# Exploring a minibinder for asparagine synthase

The target is asparagine synthase (glutamine-hydrolyzing) from unclassified Acaryochloridaceae.

Target sequence: MSAIAGIFHRDHCPLQPQQLEEMIQALAHRGPQGCHSWLQGSIGLGHCLLWTTPESIHETLPLQQETLVITADVRLDNRPDLIDQLDLQDPDLSQLTDSQLILAAYQRWGKSCPAYLLGDFAFALWDGKQQQLFCARDHFGVKPFFYHANRGAVCFCHGNQSPVNSARGSQSLKPSESWRLSHLNAL

Starting binder sequence: NDDDEFRPIPVIVFNPDDDDDDDEDKPNIEATVWVRKNGKVKKPEMELGGNPTLKEMKEFFEKMKKEFGVDVEFKAEDGEFDIEFLSN

Structure prediction before any mutation:
């Protein structure tokens, strides 16, 4: 189980590393060693590992593949079917992570790609060619996703609470008002 | 499978700000709802264009909540907005 966050300065103003670091620290329960980030110009993405799972030992997020960058809290349930639909010829298909499969799905199907995914997911994908932040969550509505935006920027977050606390509808998964104001006011 | 027709997948896309539009009430975002139909994806069930007004965004998310059962809240004030997708 992971937390994700990010900031996109839609006016192309460079993002200061401290803005992203402060946002990620607000989500980190395991300290700096459990969190990673990616920052380029006006976009920053972050990932924190909240719970160690068998899947988490096979991924390092955020993940960059050419001009695409993804951060995700994901567990796909349709990997064999997805691999078949993507017609992947990689001899090491069993080594592909769920995030790599999402990136492949995005390259193949573009904006419709979440509809080909089954499982529990919340992800944000930076498309460097389109200069777009693409965000999606699963059709079961298991994973909450919060966005706060104004004219010049958007920030998002997912995950910061134990599923036991949430009981599938916990308001404890919402970012605090001070978190929201702090990150956007730093535009 | 009837369950596939009632399982919406919300997607939000944030685009770069275009200085040609000074209207604070027109954020440059896109929103769509995809639904799986018989294991296949054909066309979005709901789509919001690339430069909607805040009123159009509010109506879109209210329709998504009412018609698809997505637990989403939209709030907008003074050129700022929140989109909150909650757990079902």
């Amino acid at each position: 189980m992971s937390a994700i966050a990010g900031i996109f300065h839609r006016d192309h103003c460079p993002l200061q590393p401290q803005q992203l670091e402060e946002m990620i620290q607000a989500l980190a329960h395991r300290g700096p060693q459990g969190c990673h980030s990616w920052l380029q110009g006006s976009i920053g993405l972050g990932h924190c590992l909240l719970w160690t799972t068998p899947e988490s030992i096979h991924e390092t997020l955020p993940l960059q593949q050419e001009t695409l960058v993804i951060t995700a809290d994901v567990r796909l349930d349709n990997r064999p079917d997805l691999i078949d639909q993507l017609d992947l010829q990689d001899p090491d298909l069993s080594q592909l992570t769920d995030s790599q499969l999402i990136l492949a799905a995005y390259q193949r199907w573009g904006k419709s790609c979440p509809a080909y995914l089954l499982g529990d997911f919340a992800f944000a994908l930076w498309d460097g060619k389109q200069q777009q932040l693409f965000c999606a969550r699963d059709h079961f509505g298991v994973k909450p996703f919060f966005y706060h935006a104004n004219r010049g920027a958007v920030c998002f977050c997912h995950g910061n609470q134990s599923p036991v606390n949430s009981a599938r509808g916990s308001q404890s998964l919402k970012p605090s008002e001070s978190w929201r104001l702090s990150h956007l006011n730093a535009l | 499978n009837d369950d596939d027709e009632f399982r919406p997948i919300p997607v939000i896309v944030f685009n770069p700000d275009d200085d040609d539009d000074d209207d604070e009430d027109k954020p440059n975002i896109e929103a769509t709802v995809w639904v799986r139909k018989n294991g296949k994806v054909k066309k979005p069930e709901m789509e919001l264009g690339g430069n909607p007004t805040l009123k159009e965004m509010k109506e879109f998310f209210e329709k998504m909540k009412k018609e698809f059962g997505v637990d989403v809240e939209f709030k907008a004030e003074d050129g700022e907005f929140d989109i909150e997708f909650l757990s079902n």

All structures and binding effects here are computed, and confirming them would take experiments.

## The first strand and the far end of the binder

Q: The binder's Ile12 lies against target Cys135 and Tyr147, Pro16 against Gln131, Asn28 against Arg10, and Val41 against Ala115 and Tyr116. Does the I12F, P16A, N28D, V41I mutant show enhanced predicted affinity?

A: No, it is comparable, so the starting design remains the baseline. Asp28 forms a salt bridge with target Arg10 and Ala16 a backbone hydrogen bond with Gln131, but losses elsewhere may offset them.

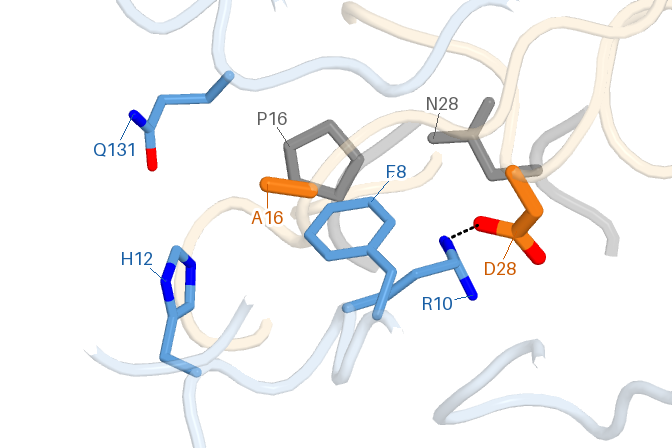
P16A and N28D near target Arg10 and Gln131, with old side chains gray, new ones orange and target residues blue. Here and below, any dashes link polar atoms that lie close in one sampled model; some don't hold up in repeat predictions, and the text doesn't count them.

Q: Binder Ile83 pairs backbones with target Tyr147 and rests against it, while loop residue Asp22 has no lasting partner. Would D22N with I83R be expected to give a better binder?

A: No, a far worse one. The binder shifts, and Arg83 meets target His9 instead. A long, charged side chain probably suits the aromatic surface poorly.

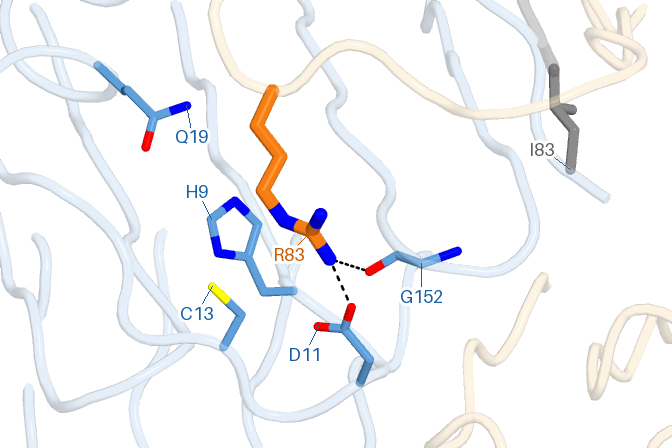
I83R near target His9 and Asp11, with the old binder laid onto the new pose.

Q: Binder Asp2 is free of the target, Pro8 grazes its Asp138 and His139, Ile12 contacts Cys135 and Tyr147, and Asn15 hydrogen-bonds to Gln132. Is the D2P, P8V, I12L, N15P mutant predicted to bind more strongly?

A: Yes, it appears stronger and becomes the baseline. Val8 pairs backbones with target His139, Leu12 keeps the old contacts, and Pro15's backbone bonds to Arg10. Binder Arg7 also gains bonds to target Gly119 and Asp138. Valine has the backbone NH that proline lacks and may extend the strand pairing, though no change is tested alone.

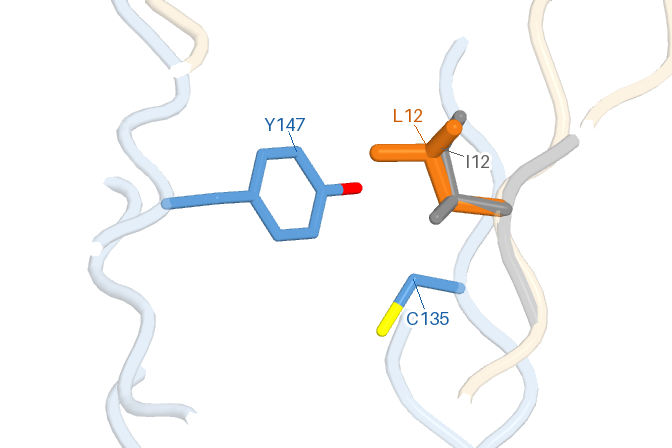
I12L beside target Cys135 and Tyr147.

Q: On the binder's first strand, Ile9 nestles against target Pro114 and Phe121, and Phe14 against Leu133, Tyr147 and Val154. Does I9W with F14I enhance modelled affinity?

A: No, it is greatly diminished. Ile14 no longer reaches target Tyr147. Trp9 spreads onto target Ala115 and Asp138, while binder Arg7 loses its bridge to Asp138 and Pro10 its backbone bond to Arg137. Crowding, the missing phenyl ring or both could be responsible.

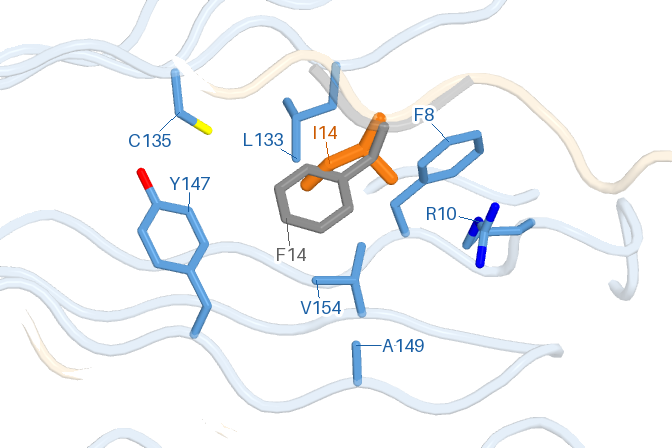
F14I among target Phe8, Leu133, Tyr147 and Val154.

Q: Binder Phe14 occupies that hydrophobic patch, and the backbone of loop residue Pro27 bonds to target Arg10. Would F14Y with P27K make a better predicted binder?

A: No, a worse one. Tyr14 keeps the same partners, while Lys27 lets go of the target. The cost may come from burying a hydroxyl or from loosening the loop.

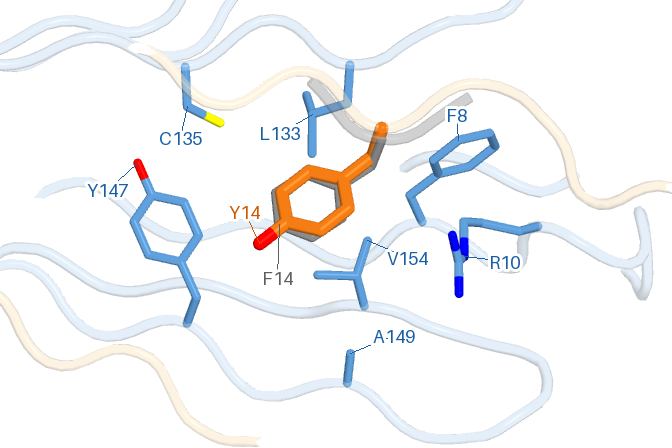
F14Y among target Leu133, Tyr147 and Val154.

Q: Binder Ile9 touches target Pro114 and Phe121; Val13 touches Lys111, Gln132 and Phe134; Asp18 bonds to Arg151; and Glu84 leans on Phe146. Is the I9W, V13M, D18E, E84G mutant predicted to bind more strongly?

A: No, it appears much weaker. Met13, Glu18 and Gly84 all give up contact. Trp9 again meets target Asp138, and the same bonds from binder Arg7 and Pro10 disappear, which suggests that tryptophan is too bulky here.

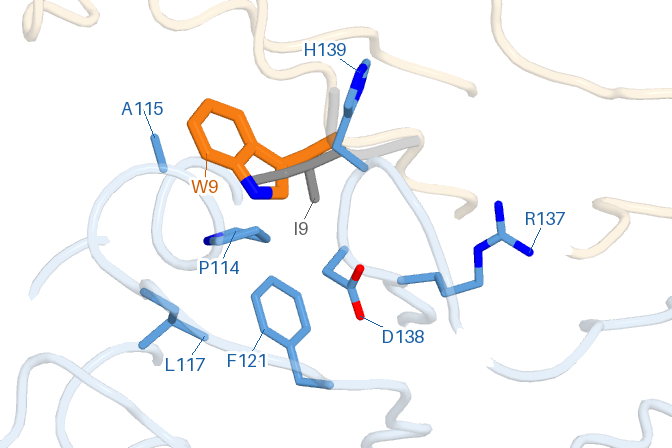
I9W near target Pro114, Phe121 and Asp138.

## The second and fifth strands and their neighbors

Q: On the binder's second strand, Arg36 bonds to the backbone of target Ala115 and Leu117 and touches Leu118. Loop residue Ser87 touches target Val142. Does R36Y with S87E enhance computed affinity?

A: No, it is comparable, and the baseline stands. Both positions keep their packing, but Tyr36 drops the hydrogen bonds, which therefore seem dispensable.

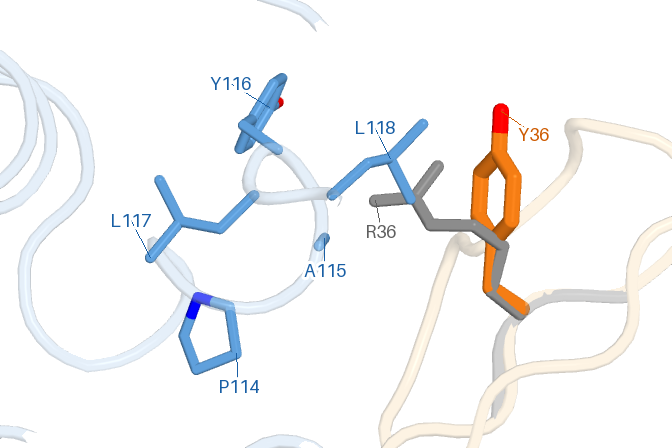
R36Y beside target Ala115, Leu117 and Leu118.

Q: Binder Val41 rests on target Ala115, while fifth-strand Asp82 touches Phe146 and bonds to His148. Should we expect a better binder from V41M with D82W?

A: No, an equivalent one, so neither change is kept. Met41 still meets target Ala115 and Trp82 still bonds to His148, suggesting room for larger side chains.

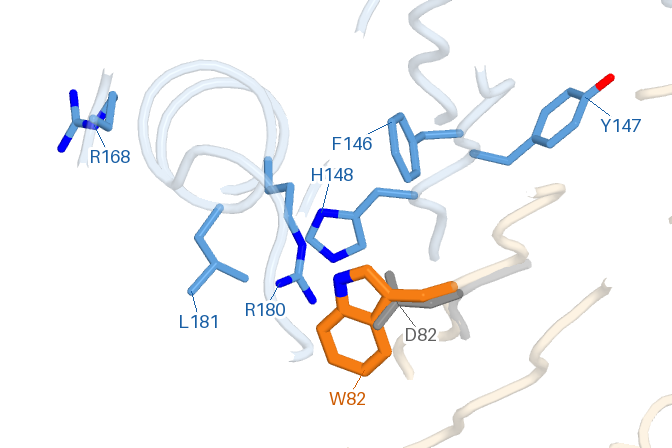
D82W near target Phe146 and His148.

Q: Binder Leu12 pairs with target Cys135 and touches Tyr147, and Pro15 bonds to Arg10. Is L12V with P15M predicted to bind more strongly?

A: No, it appears comparable and is set aside. Met15 only brushes the target, while Val12 keeps both contacts. Position 12 seems to accept various hydrophobic residues, perhaps because its hydrogen bonding uses the backbone.

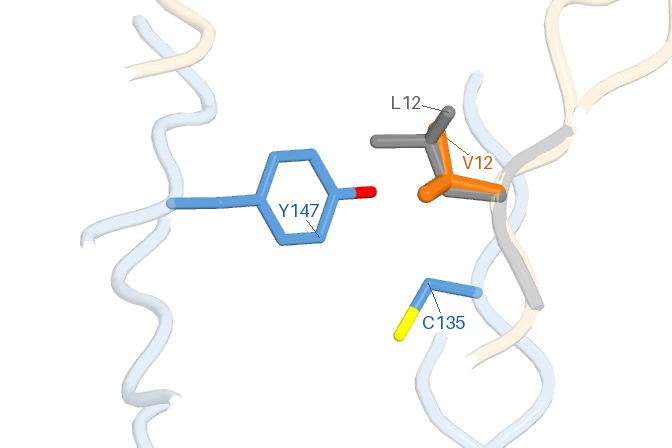
L12V beside target Cys135 and Tyr147.

Q: Binder Arg7 forms salt bridges with target Asp120 and Asp138, Glu24 skims Arg151, Arg36 bonds to Ala115 and Leu117, and Phe81 pairs with Ala149. Does the R7Q, E24I, R36K, F81E mutant show enhanced predicted affinity?

A: No, it is sharply diminished. Ile24 has no stable partner and Lys36 still bonds to the target backbone, but neutral Gln7 loses the salt bridges. Glu81 turns to target Arg151, and binder Ile83 unpairs from target Tyr147. Lost charge pairing and a frayed fifth strand are both plausible causes.

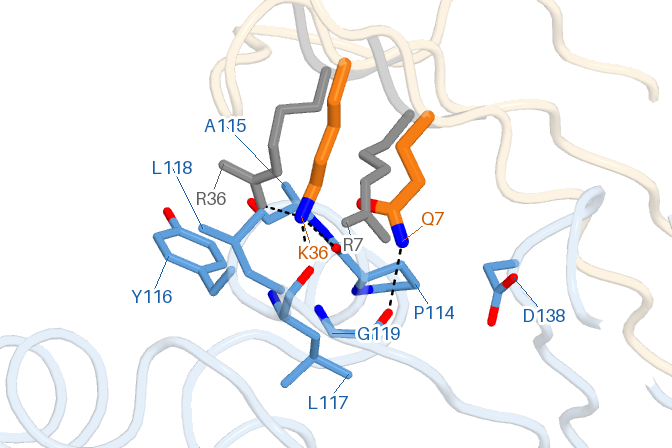
R36K and R7Q near target Ala115, Leu117, Gly119 and Asp138.

Q: Binder Pro10 pairs with target Arg137, and second-strand Trp34 covers Ser112, Pro114 and Ala115. Would P10N with W34Y give a better predicted binder?

A: Yes, a better one, and it becomes the baseline. Asn10 keeps the backbone bond, Tyr34 rests only on target Ala115, and binder Phe85 gains packing against target Phe145. These contacts do not clearly explain the gain.

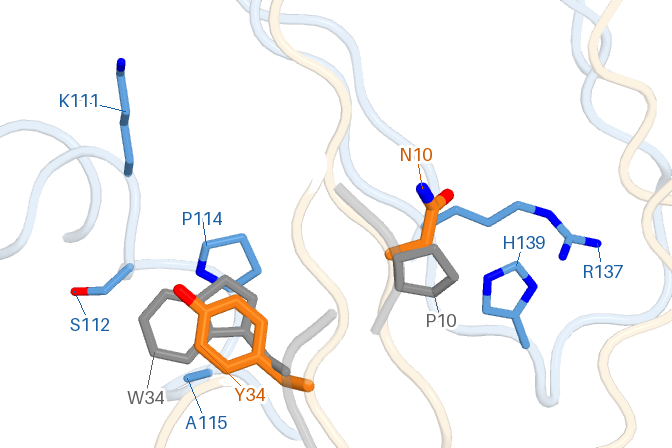
W34Y and P10N near target Pro114, Ala115 and Arg137.

## The strands around target Tyr147 and the flanking loops

Q: Binder Phe14 and Phe85 both touch target Tyr147 and pair with Leu133 and Phe145, respectively. Phe81 pairs with target Ala149, and Val41 touches Ala115. Is the F14Y, V41I, F81H, F85H mutant predicted to bind more strongly?

A: No, it appears far weaker and docks differently. Neither histidine holds the target, Tyr14 moves to target Gln132, and Ile41 adds Tyr116. Making several rings more polar probably undermines the hydrophobic interface.

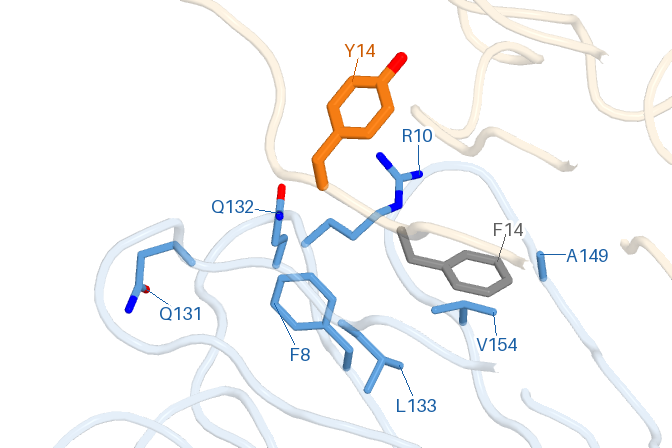
F14Y near target Gln132, Leu133 and Val154.

Q: Binder Asp18 bonds to target Arg151, which Asp19 grazes. Arg36 contacts target Leu117 and Leu118, and Phe81 contacts Ala149. Does the D18Y, D19E, R36Q, F81I mutant show enhanced modelled affinity?

A: No, it is comparable, leaving the baseline unchanged. Both loop residues disengage, but Gln36 bonds to the target backbone and Ile81 preserves the strand pairing. Position 81 apparently needs no ring.

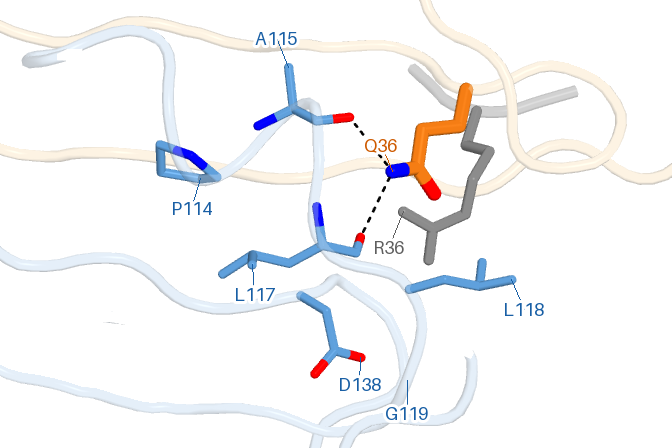
R36Q beside target Ala115, Leu117 and Leu118.

Q: Binder Asp18 bonds through its backbone to target Arg151, and Ile83 lies along Tyr147. Would D18E with I83V be expected to give a better binder?

A: No, an equivalent one, which is not carried forward. Glu18 loses its contact, while Val83 keeps both pairing and packing. Unlike arginine, a smaller branched hydrophobe seems to fit.

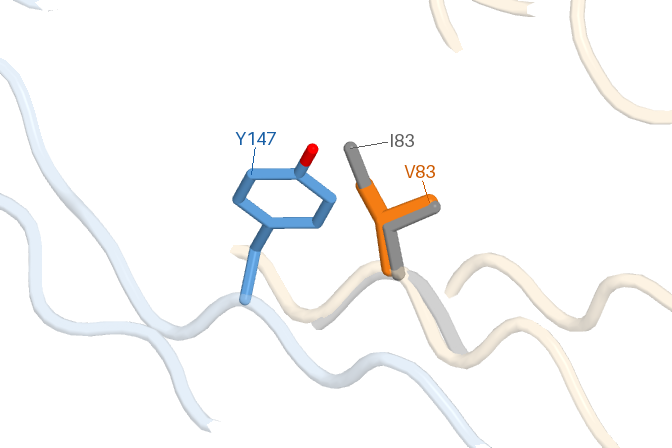
I83V beside target Tyr147.

Q: Binder Phe14 sits against target Leu133, Tyr147 and Val154, Pro16 against Gln131, Tyr34 against Ala115, and Asp82 against His148. Is the F14L, P16A, Y34E, D82H mutant predicted to bind more strongly?

A: No, it appears much weaker. Ala16 adds a backbone bond to target Gln131, but Leu14 misses Tyr147, and Glu34 and His82 hardly reach the target. This fits a preference for Phe14, although the other losses may contribute.

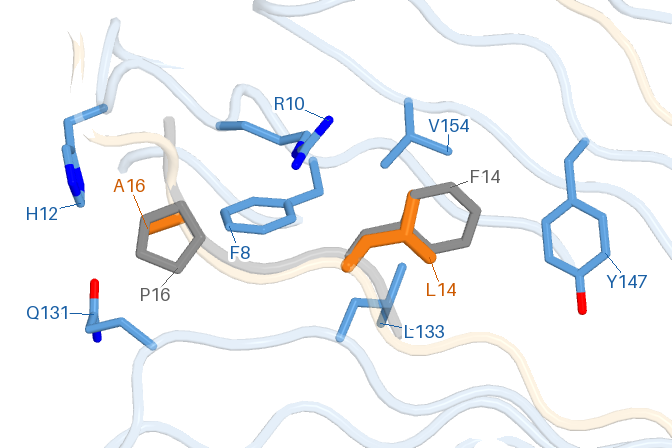
F14L and P16A near target Gln131, Leu133 and Tyr147.

Q: Binder Glu30 forms a salt bridge with target Lys111, Tyr34 touches Ala115, Val70 touches His139, and Phe85 lies among Arg137, Phe145 and Tyr147. Does the E30G, Y34R, V70K, F85P mutant show enhanced computed affinity?

A: No, it is greatly diminished, and the binder shifts. Arg34 reaches target Asp138, but Gly30, Lys70 and Pro85 detach. Proline offers neither an aromatic ring nor a backbone NH, a likely part of the loss.

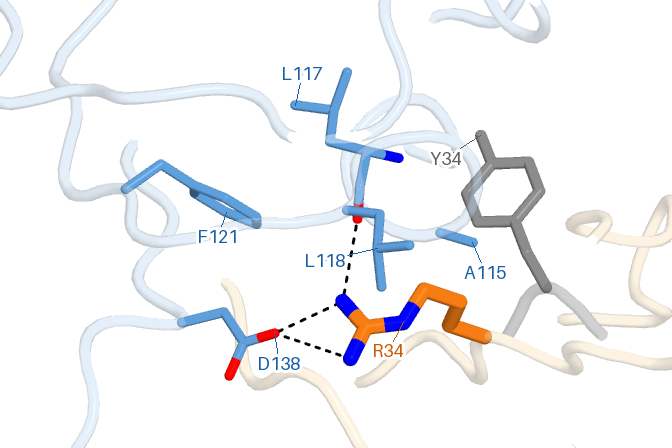
Y34R near target Ala115, Leu117 and Asp138, with the old binder laid onto the new pose.

## The whole interface

The best predicted design carries D2P, P8V, P10N, I12L, N15P and W34Y.

Final sequence: NPDDEFRVINVLVFPPDDDDDDDEDKPNIEATVYVRKNGKVKKPEMELGGNPTLKEMKEFFEKMKKEFGVDVEFKAEDGEFDIEFLSN

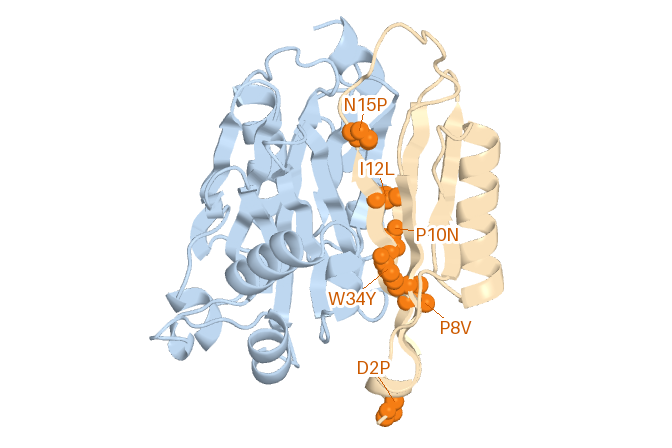
The final complex, with the target pale blue, the binder pale orange and side chains that differ from the start as orange spheres.

The predictions favor backbone pairing along two binder strands: residues 8 to 14 with target His139 to Leu133, and residues 81 to 85 with target Ala149 to Phe145. On the binder, they favor a positive Arg7 facing target Asp120 and Asp138, a strand-forming residue such as valine at 8, a moderately sized hydrophobe at 9, phenylalanine at 14 and 85, and isoleucine or valine at 83. Asn10 and Tyr34 are favored as a pair. Positions 12 and 81 accept other hydrophobic residues, and 36 and 41 also appear tolerant.

Since every mutant combines changes, single-position preferences are inferences. With that caution, the predictions argue against tryptophan at 9, replacing Phe14, charges at 34, 81 or 83, and histidine or proline at 85.